# Designing a minibinder for an Asteraceae LRR domain-containing protein

The target, an At1g61320/AtMIF1 LRR domain-containing protein (possibly one domain of it): MRVLVFDKHFSRKFAINGALVRNGFIRIINQVLCLHKGPILKFHLYIPNISLDIFQEIDQWMLVLSRNGVKELILNNLNRRYELPSHVFSCQELTNLELHKCFFKPPLEFDGFLNLEDLYLENVNFGAKLCGTQISLPQLKALSIQSCTNVYNFNIKATKLQSLFVIACPDAMLL

The starting minibinder: MKATIIEEKEGDKVVRRILRVTGEDGPMHMESEIPVKMSKKEAKKRLKEQKKRLEENTGFKVEAEYKEVEKHN

Co-folded model of the target and the binder:
Amino acid sequence: MRVLVFDKHFSRKFAINGALVRNGFIRIINQVLCLHKGPILKFHLYIPNISLDIFQEIDQWMLVLSRNGVKELILNNLNRRYELPSHVFSCQELTNLELHKCFFKPPLEFDGFLNLEDLYLENVNFGAKLCGTQISLPQLKALSIQSCTNVYNFNIKATKLQSLFVIACPDAMLL
Amino acid sequence: MKATIIEEKEGDKVVRRILRVTGEDGPMHMESEIPVKMSKKEAKKRLKEQKKRLEENTGFKVEAEYKEVEKHN
């Protein structure tokens, strides 16, 4: 079982005069994922504010995660808003998901995360009304939605919910 | 759960309206602002829709309440 953490401290190691050296940052993460053997238990990524091409690399990392049974995913995004690739919605073994500054637009065939227990969303946009289908989160115990937009489009079924925090969202109908 | 609209007034004028959801068992908290220019009838309809959606999505029984309070200088 592997725990992979690329936090803010990691990203500072690639800064020169306060500016992140993109290729060094990306190369190391690619090498860790390439050399990795076995399941990935946790993946925590701090996405620094660097040039446009970072998201294509992150998409490839999400594909690797979807093929390696990731249980905990944290995307702490300080860049422009990241549209989650379909690969994230294929991570059916997720138990913990934390997203910052993303578009959450699941594909039409997405029915839910069957094992998800903890969902934390901050500054997430749930897109337009394209998602009419109720998302099944049968194991969800804790939900936090903070400073998110279009929350009405996030229609869930979560009958085991024990903790719910929804604050600083502009829409009056929140779930 | 309890879903409450709290409407703050200065005389006859609505100056703030908040939809708040709280739980009796465990930490349940939702809060959002409702436009003050929305009619009271529309606000009550929004409250009923919120109650229905919470009950359908969580399976908990939700009690709805509409409160009017006076704002003082």

The site lies mainly at the C-terminal end of the target sequence, on a strand from Ser163 to Ile167 and the loops on either side. The binder's third strand pairs with that strand, while its helix lies against Tyr152, Ile156 and the tail ending at Leu175. Residues numbered up to 73 are the binder's, and those above 130 are the target's.

All structures and binding outcomes here come from a structure prediction model, not from measurement. Each mutant is made from the current lead, initially the starting design, and compared with it.

## The helix and the paired strand

What happens with aspartate in place of Leu19, leucine in place of Met28 and alanine in place of Arg53?

Predicted binding is reduced, and the mutant has no reliable placement on the target. Arg53 normally hydrogen-bonds to the target backbone at Tyr152, Phe154 and Leu175, which alanine's methyl group cannot do. Met28 rests against target residues 162 to 164 and Leu19 grazes Ala172, so any of the three mutations could contribute.

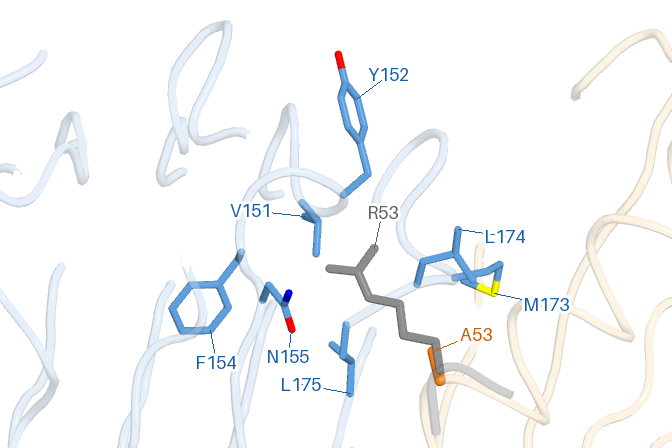
Alanine in place of Arg53 near target Tyr152, Phe154 and Leu175, with the old side chain gray, the new one orange and target residues blue. These views use one predicted model apiece and draw its polar contacts as dashes; only those that persist from model to model count as bonds in the text.

How does the binder fare with asparagine in place of Met30, tyrosine in place of Glu31 and valine in place of Arg46?

Again predicted binding is reduced, with no dependable complex. In the current lead, Met30 nestles among target Leu164, Val166, Leu174 and Leu175, a greasy patch that probably suits a short, polar asparagine poorly. Valine also lacks Arg46's reach toward Ala172 and Met173, whereas Glu31 bonds to Val166 only through its backbone.

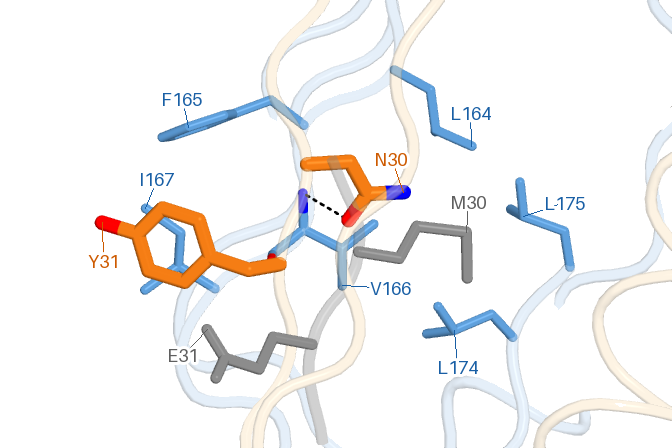
Asparagine in place of Met30 and tyrosine in place of Glu31, with target Leu164, Val166 and Leu174.

What about threonine in place of His29 and lysine in place of Arg53?

This pair reduces predicted binding and leaves the binder's position uncertain. Lysine keeps the charge but lacks arginine's branched set of hydrogen-bond donors, while threonine removes the ring lying against target Phe165. Either loss could matter.

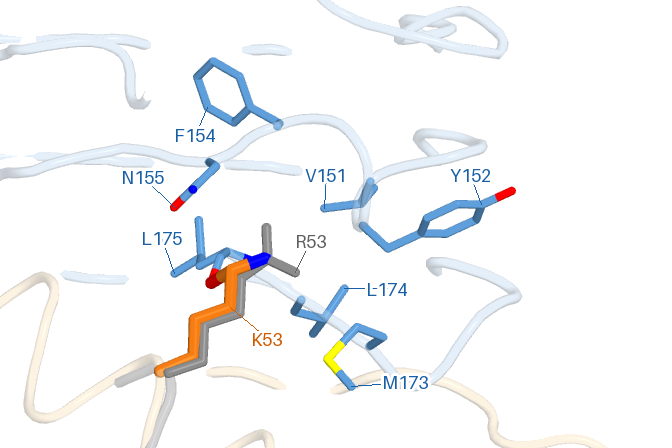
Lysine in place of Arg53, beside target Tyr152, Phe154 and Leu175.

What follows from tryptophan in place of Glu31, tyrosine in place of Arg53 and serine in place of Thr58?

Predicted binding is greatly reduced, and no trustworthy arrangement emerges. Tyrosine cannot reproduce Arg53's hydrogen bonds, and serine may weaken Thr58's already faint touch on target Ala158, Thr159 and Leu161. Without a modelled interface, the blame cannot be divided, and the starting design remains the current lead.

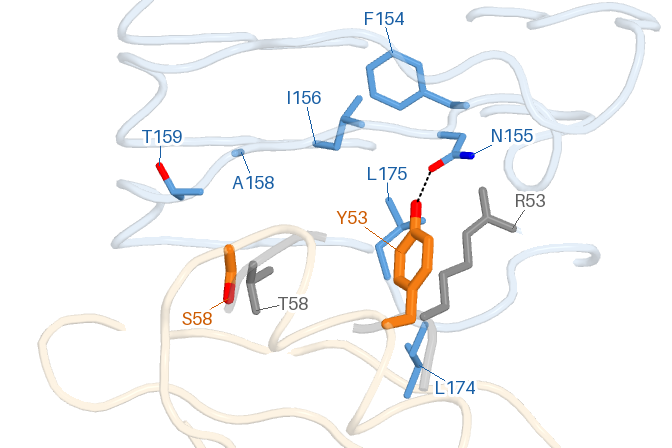
Tyrosine in place of Arg53 and serine in place of Thr58, near target Phe154, Ala158, Thr159 and Leu175.

## The strand and the loop after the helix

What is the effect of lysine in place of Pro27, asparagine in place of Ser32 and proline in place of Gly59?

Predicted binding is improved, and this mutant becomes the current lead. Gly59 made no lasting contact, but proline meets target Thr159 and Leu161 and may stiffen the loop. Binder Phe60 now lies against Leu161 and Gln162, and Glu56 gains a backbone hydrogen bond to Lys157.

Elsewhere, contact thins. Lys27 gives up proline's hold on target Ser163 and Leu164, and Asn32 only brushes Cys169 and Ala172, where serine bonded to Ala172 and touched Leu174. The loop is therefore the likeliest source of the gain, though it is not tested alone.

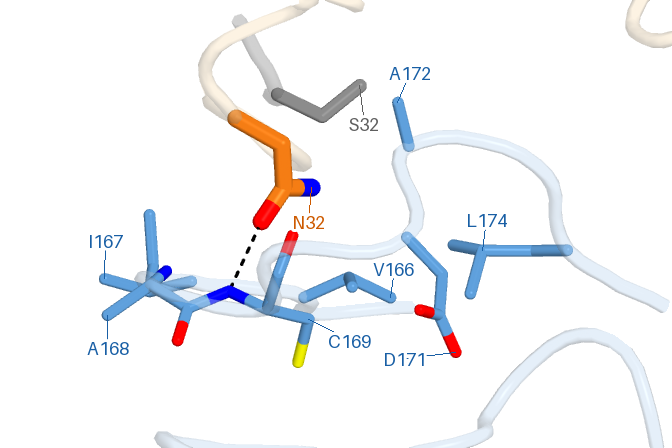
Asparagine in place of Ser32, near target Val166, Cys169 and Ala172.

How do isoleucine in place of Arg46, arginine in place of Glu56 and glutamine in place of Pro59 compare?

They leave predicted binding reduced. Position 46 still touches target Met173, and position 56 keeps its backbone bond to Lys157. Gln59 lies along Thr159 and Lys160 and bonds to the backbone of Leu161. These contacts do not explain the decline, though losing proline's rigidity might.

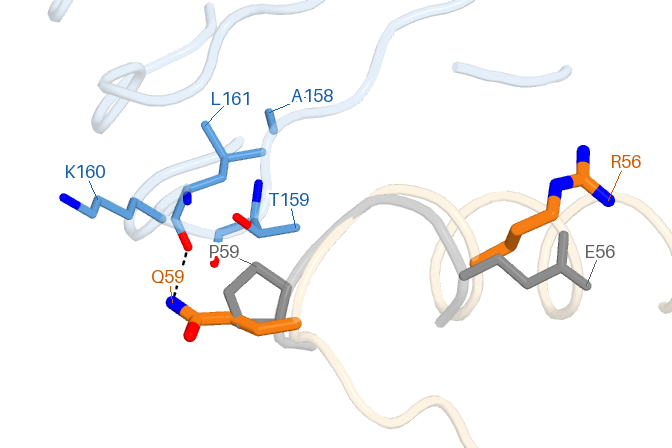
Glutamine in place of Pro59 and arginine in place of Glu56, with target Thr159, Lys160 and Leu161.

What comes of methionine in place of Glu31 and leucine in place of Glu49?

Predicted binding is essentially unchanged. Met31 keeps the backbone pairing with target Val166, Leu49 touches Met173 as glutamate did, and binder Asn32 adds a bond to Val166's backbone. Neither oily side chain finds a new partner, and neither is kept.

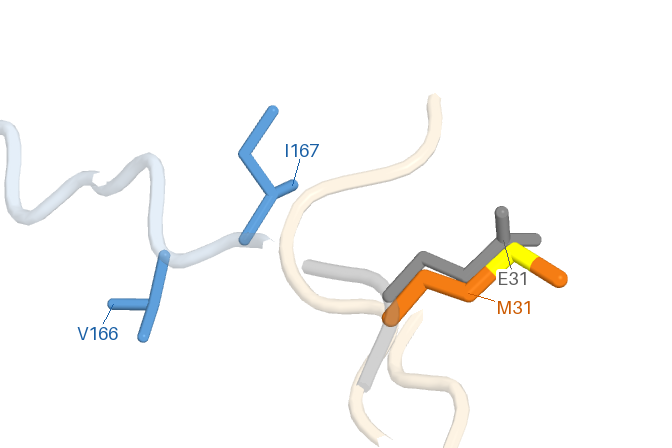
Methionine in place of Glu31, beside target Val166 and Ile167.

And tyrosine in place of Glu31, together with valine in place of Asn32?

This mutant also leaves predicted binding about unchanged and is set aside. Tyr31 preserves the pairing with target Val166, so a large ring can fit here. Val32 sits more closely on Asp171 and Ala172, and binder Glu33 and Pro35 also reach Asp171. Added contacts evidently do not guarantee a gain.

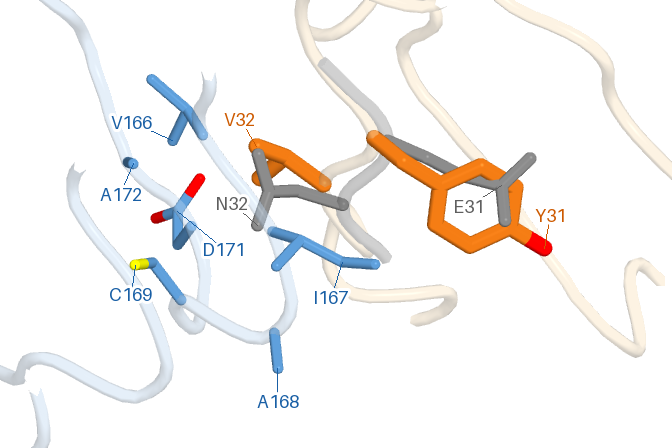
Valine in place of Asn32 and tyrosine in place of Glu31, near target Val166, Asp171 and Ala172.

What do leucine in place of Met30 and methionine in place of Pro59 do?

Predicted binding is sharply reduced, with no credible docking. Both new side chains are hydrophobic, so shape may be the issue. Branched leucine may fit against target Val166 and Leu174 less well than flexible methionine, while removing proline may loosen the loop at Thr159 and Leu161.

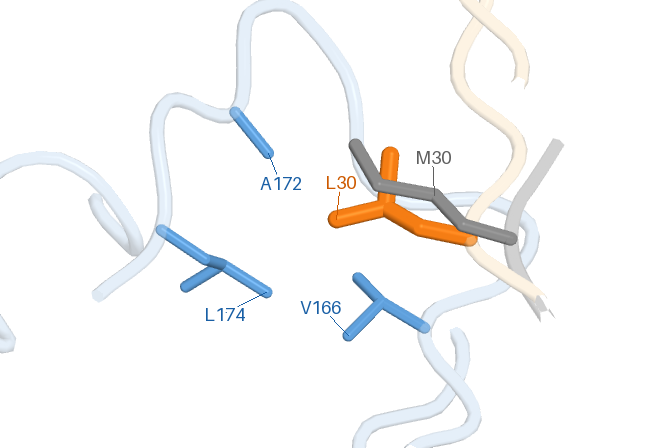
Leucine in place of Met30, with target Val166, Ala172 and Leu174.

What results from phenylalanine in place of Arg53 and glutamine in place of Glu56?

Predicted binding is about unchanged, and the current lead stays. Arg53, which now bonds to target Tyr152 and touches Met173 and Leu175, gives way to a ring resting on Ile156 and Leu175. Gln56 retains the backbone bond to Lys157. Arginine is thus replaceable in this setting, perhaps because nonpolar contact offsets the lost bond.

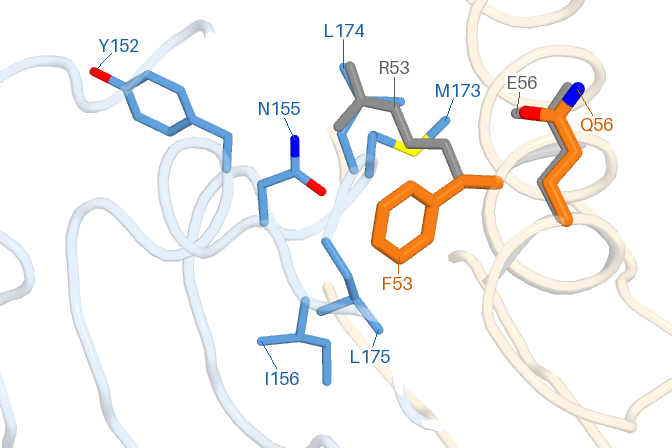
Phenylalanine in place of Arg53 and glutamine in place of Glu56, near target Tyr152, Ile156 and Leu175.

## Around the target's Ile156 and Leu161

How does the design respond to isoleucine in place of Met28 and leucine in place of Thr58?

With these mutations predicted binding is improved, giving a new current lead. Position 28 only skims target Phe165 before and after. Leu58, however, settles among Ile156, Ala158 and Leu161, where threonine made light contact at most. Filling this nonpolar hollow probably helps, although the strand tightens too: binder Met30 reaches Leu164 and Glu31 adds backbone pairing with Ala168.

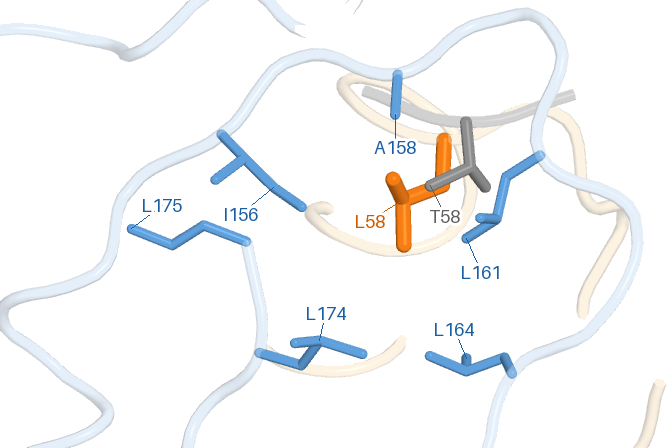
Leucine in place of Thr58, among target Ile156, Ala158 and Leu161.

What happens with phenylalanine in place of Leu58 and isoleucine in place of Pro59?

Here predicted binding is reduced. Phe58 keeps leucine's partners and adds target Leu175, but Ile59 loses Leu161. Farther away, the Glu31 pairing with Ala168 and a salt bridge from binder Arg46 to Asp171 disappear. A bulkier or less rigid loop may shift the whole binder.

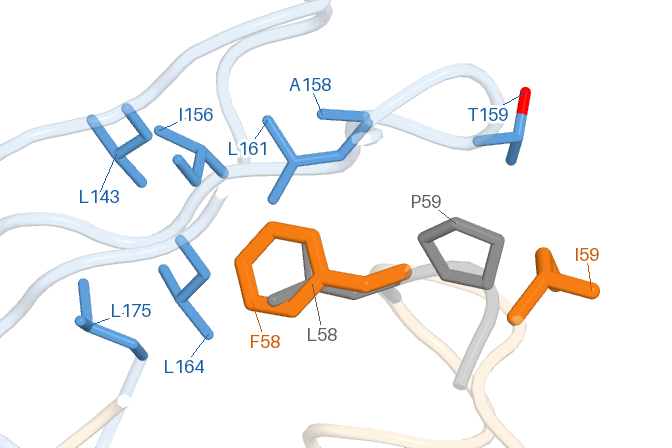
Phenylalanine in place of Leu58 and isoleucine in place of Pro59, near target Ile156, Thr159, Leu161 and Leu175.

What about lysine in place of Leu54, glutamine in place of Leu58 and alanine in place of Pro59?

Predicted binding is heavily reduced, and the binder finds no convincing position. Leu54 lightly touches target Leu164 and Leu174, so lysine would bring a charge near oily side chains. Glutamine would make the contact with Ile156 and Leu161 polar, and alanine removes proline's ring. All are plausible costs.

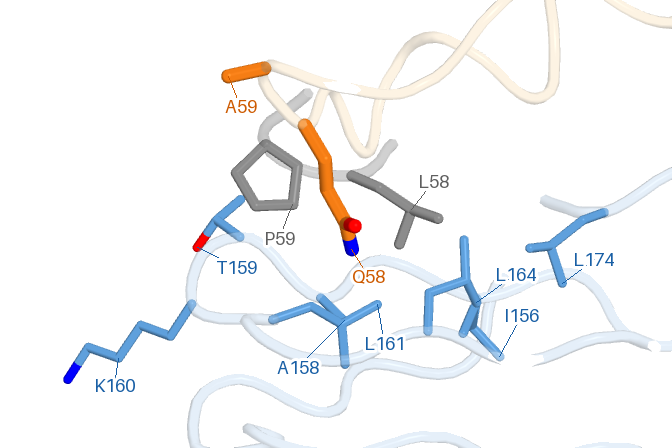
Glutamine in place of Leu58 and alanine in place of Pro59, laid onto the earlier design's pose beside target Ile156, Thr159 and Leu161.

## Along the target's strand and tail

What follows from phenylalanine in place of Glu31 and methionine in place of Phe60?

The outcome is greatly reduced predicted binding. Phe31 keeps the backbone bonds to target Val166 and Ala168, but Met60 loses the ring's hold on Leu161 and Leu164. Binder Leu58 also leaves Ile156, and Asn57 loses its bond to Gln134. Since tyrosine is tolerated at position 31, losing Phe60 is the likelier cause.

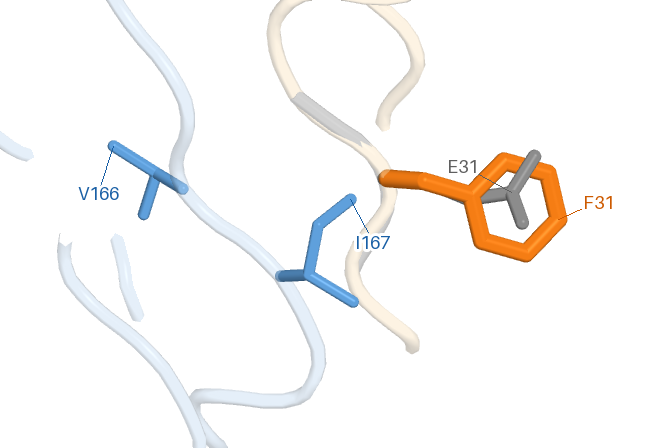
Phenylalanine in place of Glu31, beside target Val166 and Ile167.

How do glutamate in place of Arg46 and phenylalanine in place of Arg53 fare?

Predicted binding is much reduced, with no reliable complex. Glutamate would turn Arg46's salt bridge with target Asp171 into a repulsion. That is the stronger suspect, because an earlier lead tolerates Phe53, though the ring may also disturb Arg53's present contacts with Met173, Leu174 and Leu175.

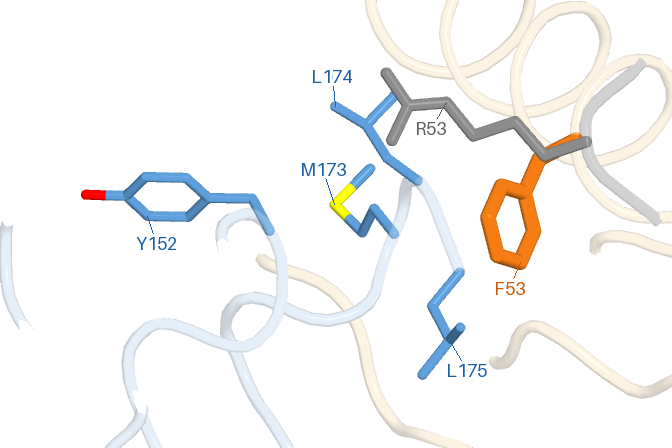
Phenylalanine in place of Arg53, with target Tyr152, Met173 and Leu175.

What is the effect of proline in place of Glu31 and aspartate in place of Glu56?

This pair sharply reduces predicted binding. Proline has no backbone NH to donate, and position 31 goes from pairing with target Val166 and Ala168 to merely grazing Val166. Asp56 gains a backbone bond to Lys157 and binder residues 27 to 29 form new contacts with Leu164, but these apparently cannot offset the broken pairing.

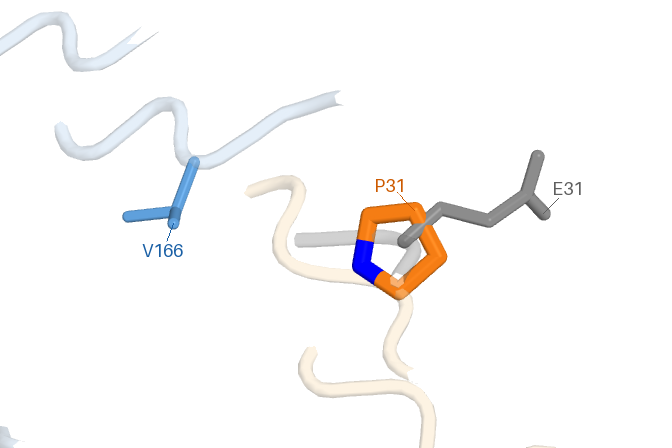
Proline in place of Glu31, opposite target Val166.

What comes of glutamine in place of Ile34 and glutamine in place of Leu54?

Predicted binding is greatly improved, and both mutations are kept. Ile34 had no persistent contact, whereas Gln34 lies along target Asp171 and Met173 and bonds to the backbone of Ala172. Gln54 replaces leucine's light touch with close contact to Leu174 and Leu175, plus a bond to Leu175's backbone.

Glutamine probably suits this tail because its stem can rest on side chains while its uncharged amide bonds to exposed backbone. Binder Leu19 and Leu47 also engage Met173 and Leu174, respectively, although Arg46's salt bridge is lost. The two mutations cannot be credited separately.

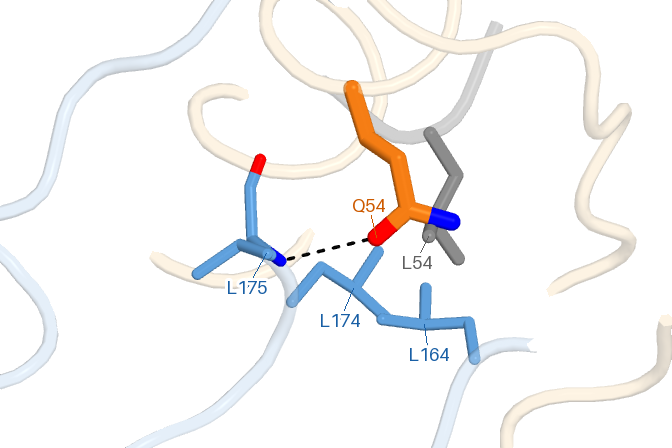
Glutamine in place of Leu54, beside target Leu164, Leu174 and Leu175.

## What the target wants

This last mutant is the best design overall, with a confidently modelled interface and predicted binding greatly improved over the start. It carries Lys27, Ile28, Asn32, Gln34, Gln54, Leu58 and Pro59.

Its sequence: MKATIIEEKEGDKVVRRILRVTGEDGKIHMENEQPVKMSKKEAKKRLKEQKKRQEENLPFKVEAEYKEVEKHN

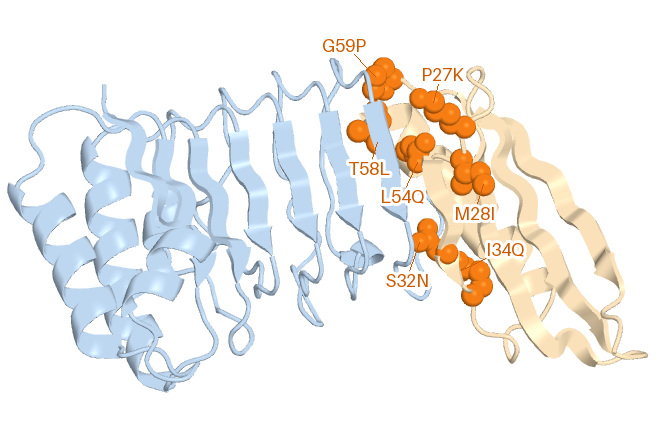
The final complex, with the target pale blue, the binder pale orange and side chains that differ from the start as orange spheres.

The predictions favor an unbroken binder strand from His29 to Glu33, bonded to the target backbone between Leu164 and Asp171, with methionine at position 30 against Leu164, Val166 and Leu174. Position 31 works through its backbone and accepts varied side chains. Around target Ile156 and Leu161, they favor the nonpolar run of Leu58, Pro59 and Phe60, beside Asn57's bonds to Gln134 and Ala158. Along the target's tail, they favor glutamines at positions 34 and 54, which combine close contact with hydrogen bonds to the backbone. Arginine remains a sound choice at 46 and 53.

As most mutations appear only in combination, the cautions are inferences: avoid proline at position 31, a negative charge at 46, lysine at 54, a polar residue at 58, and replacing Met30, Pro59 or Phe60.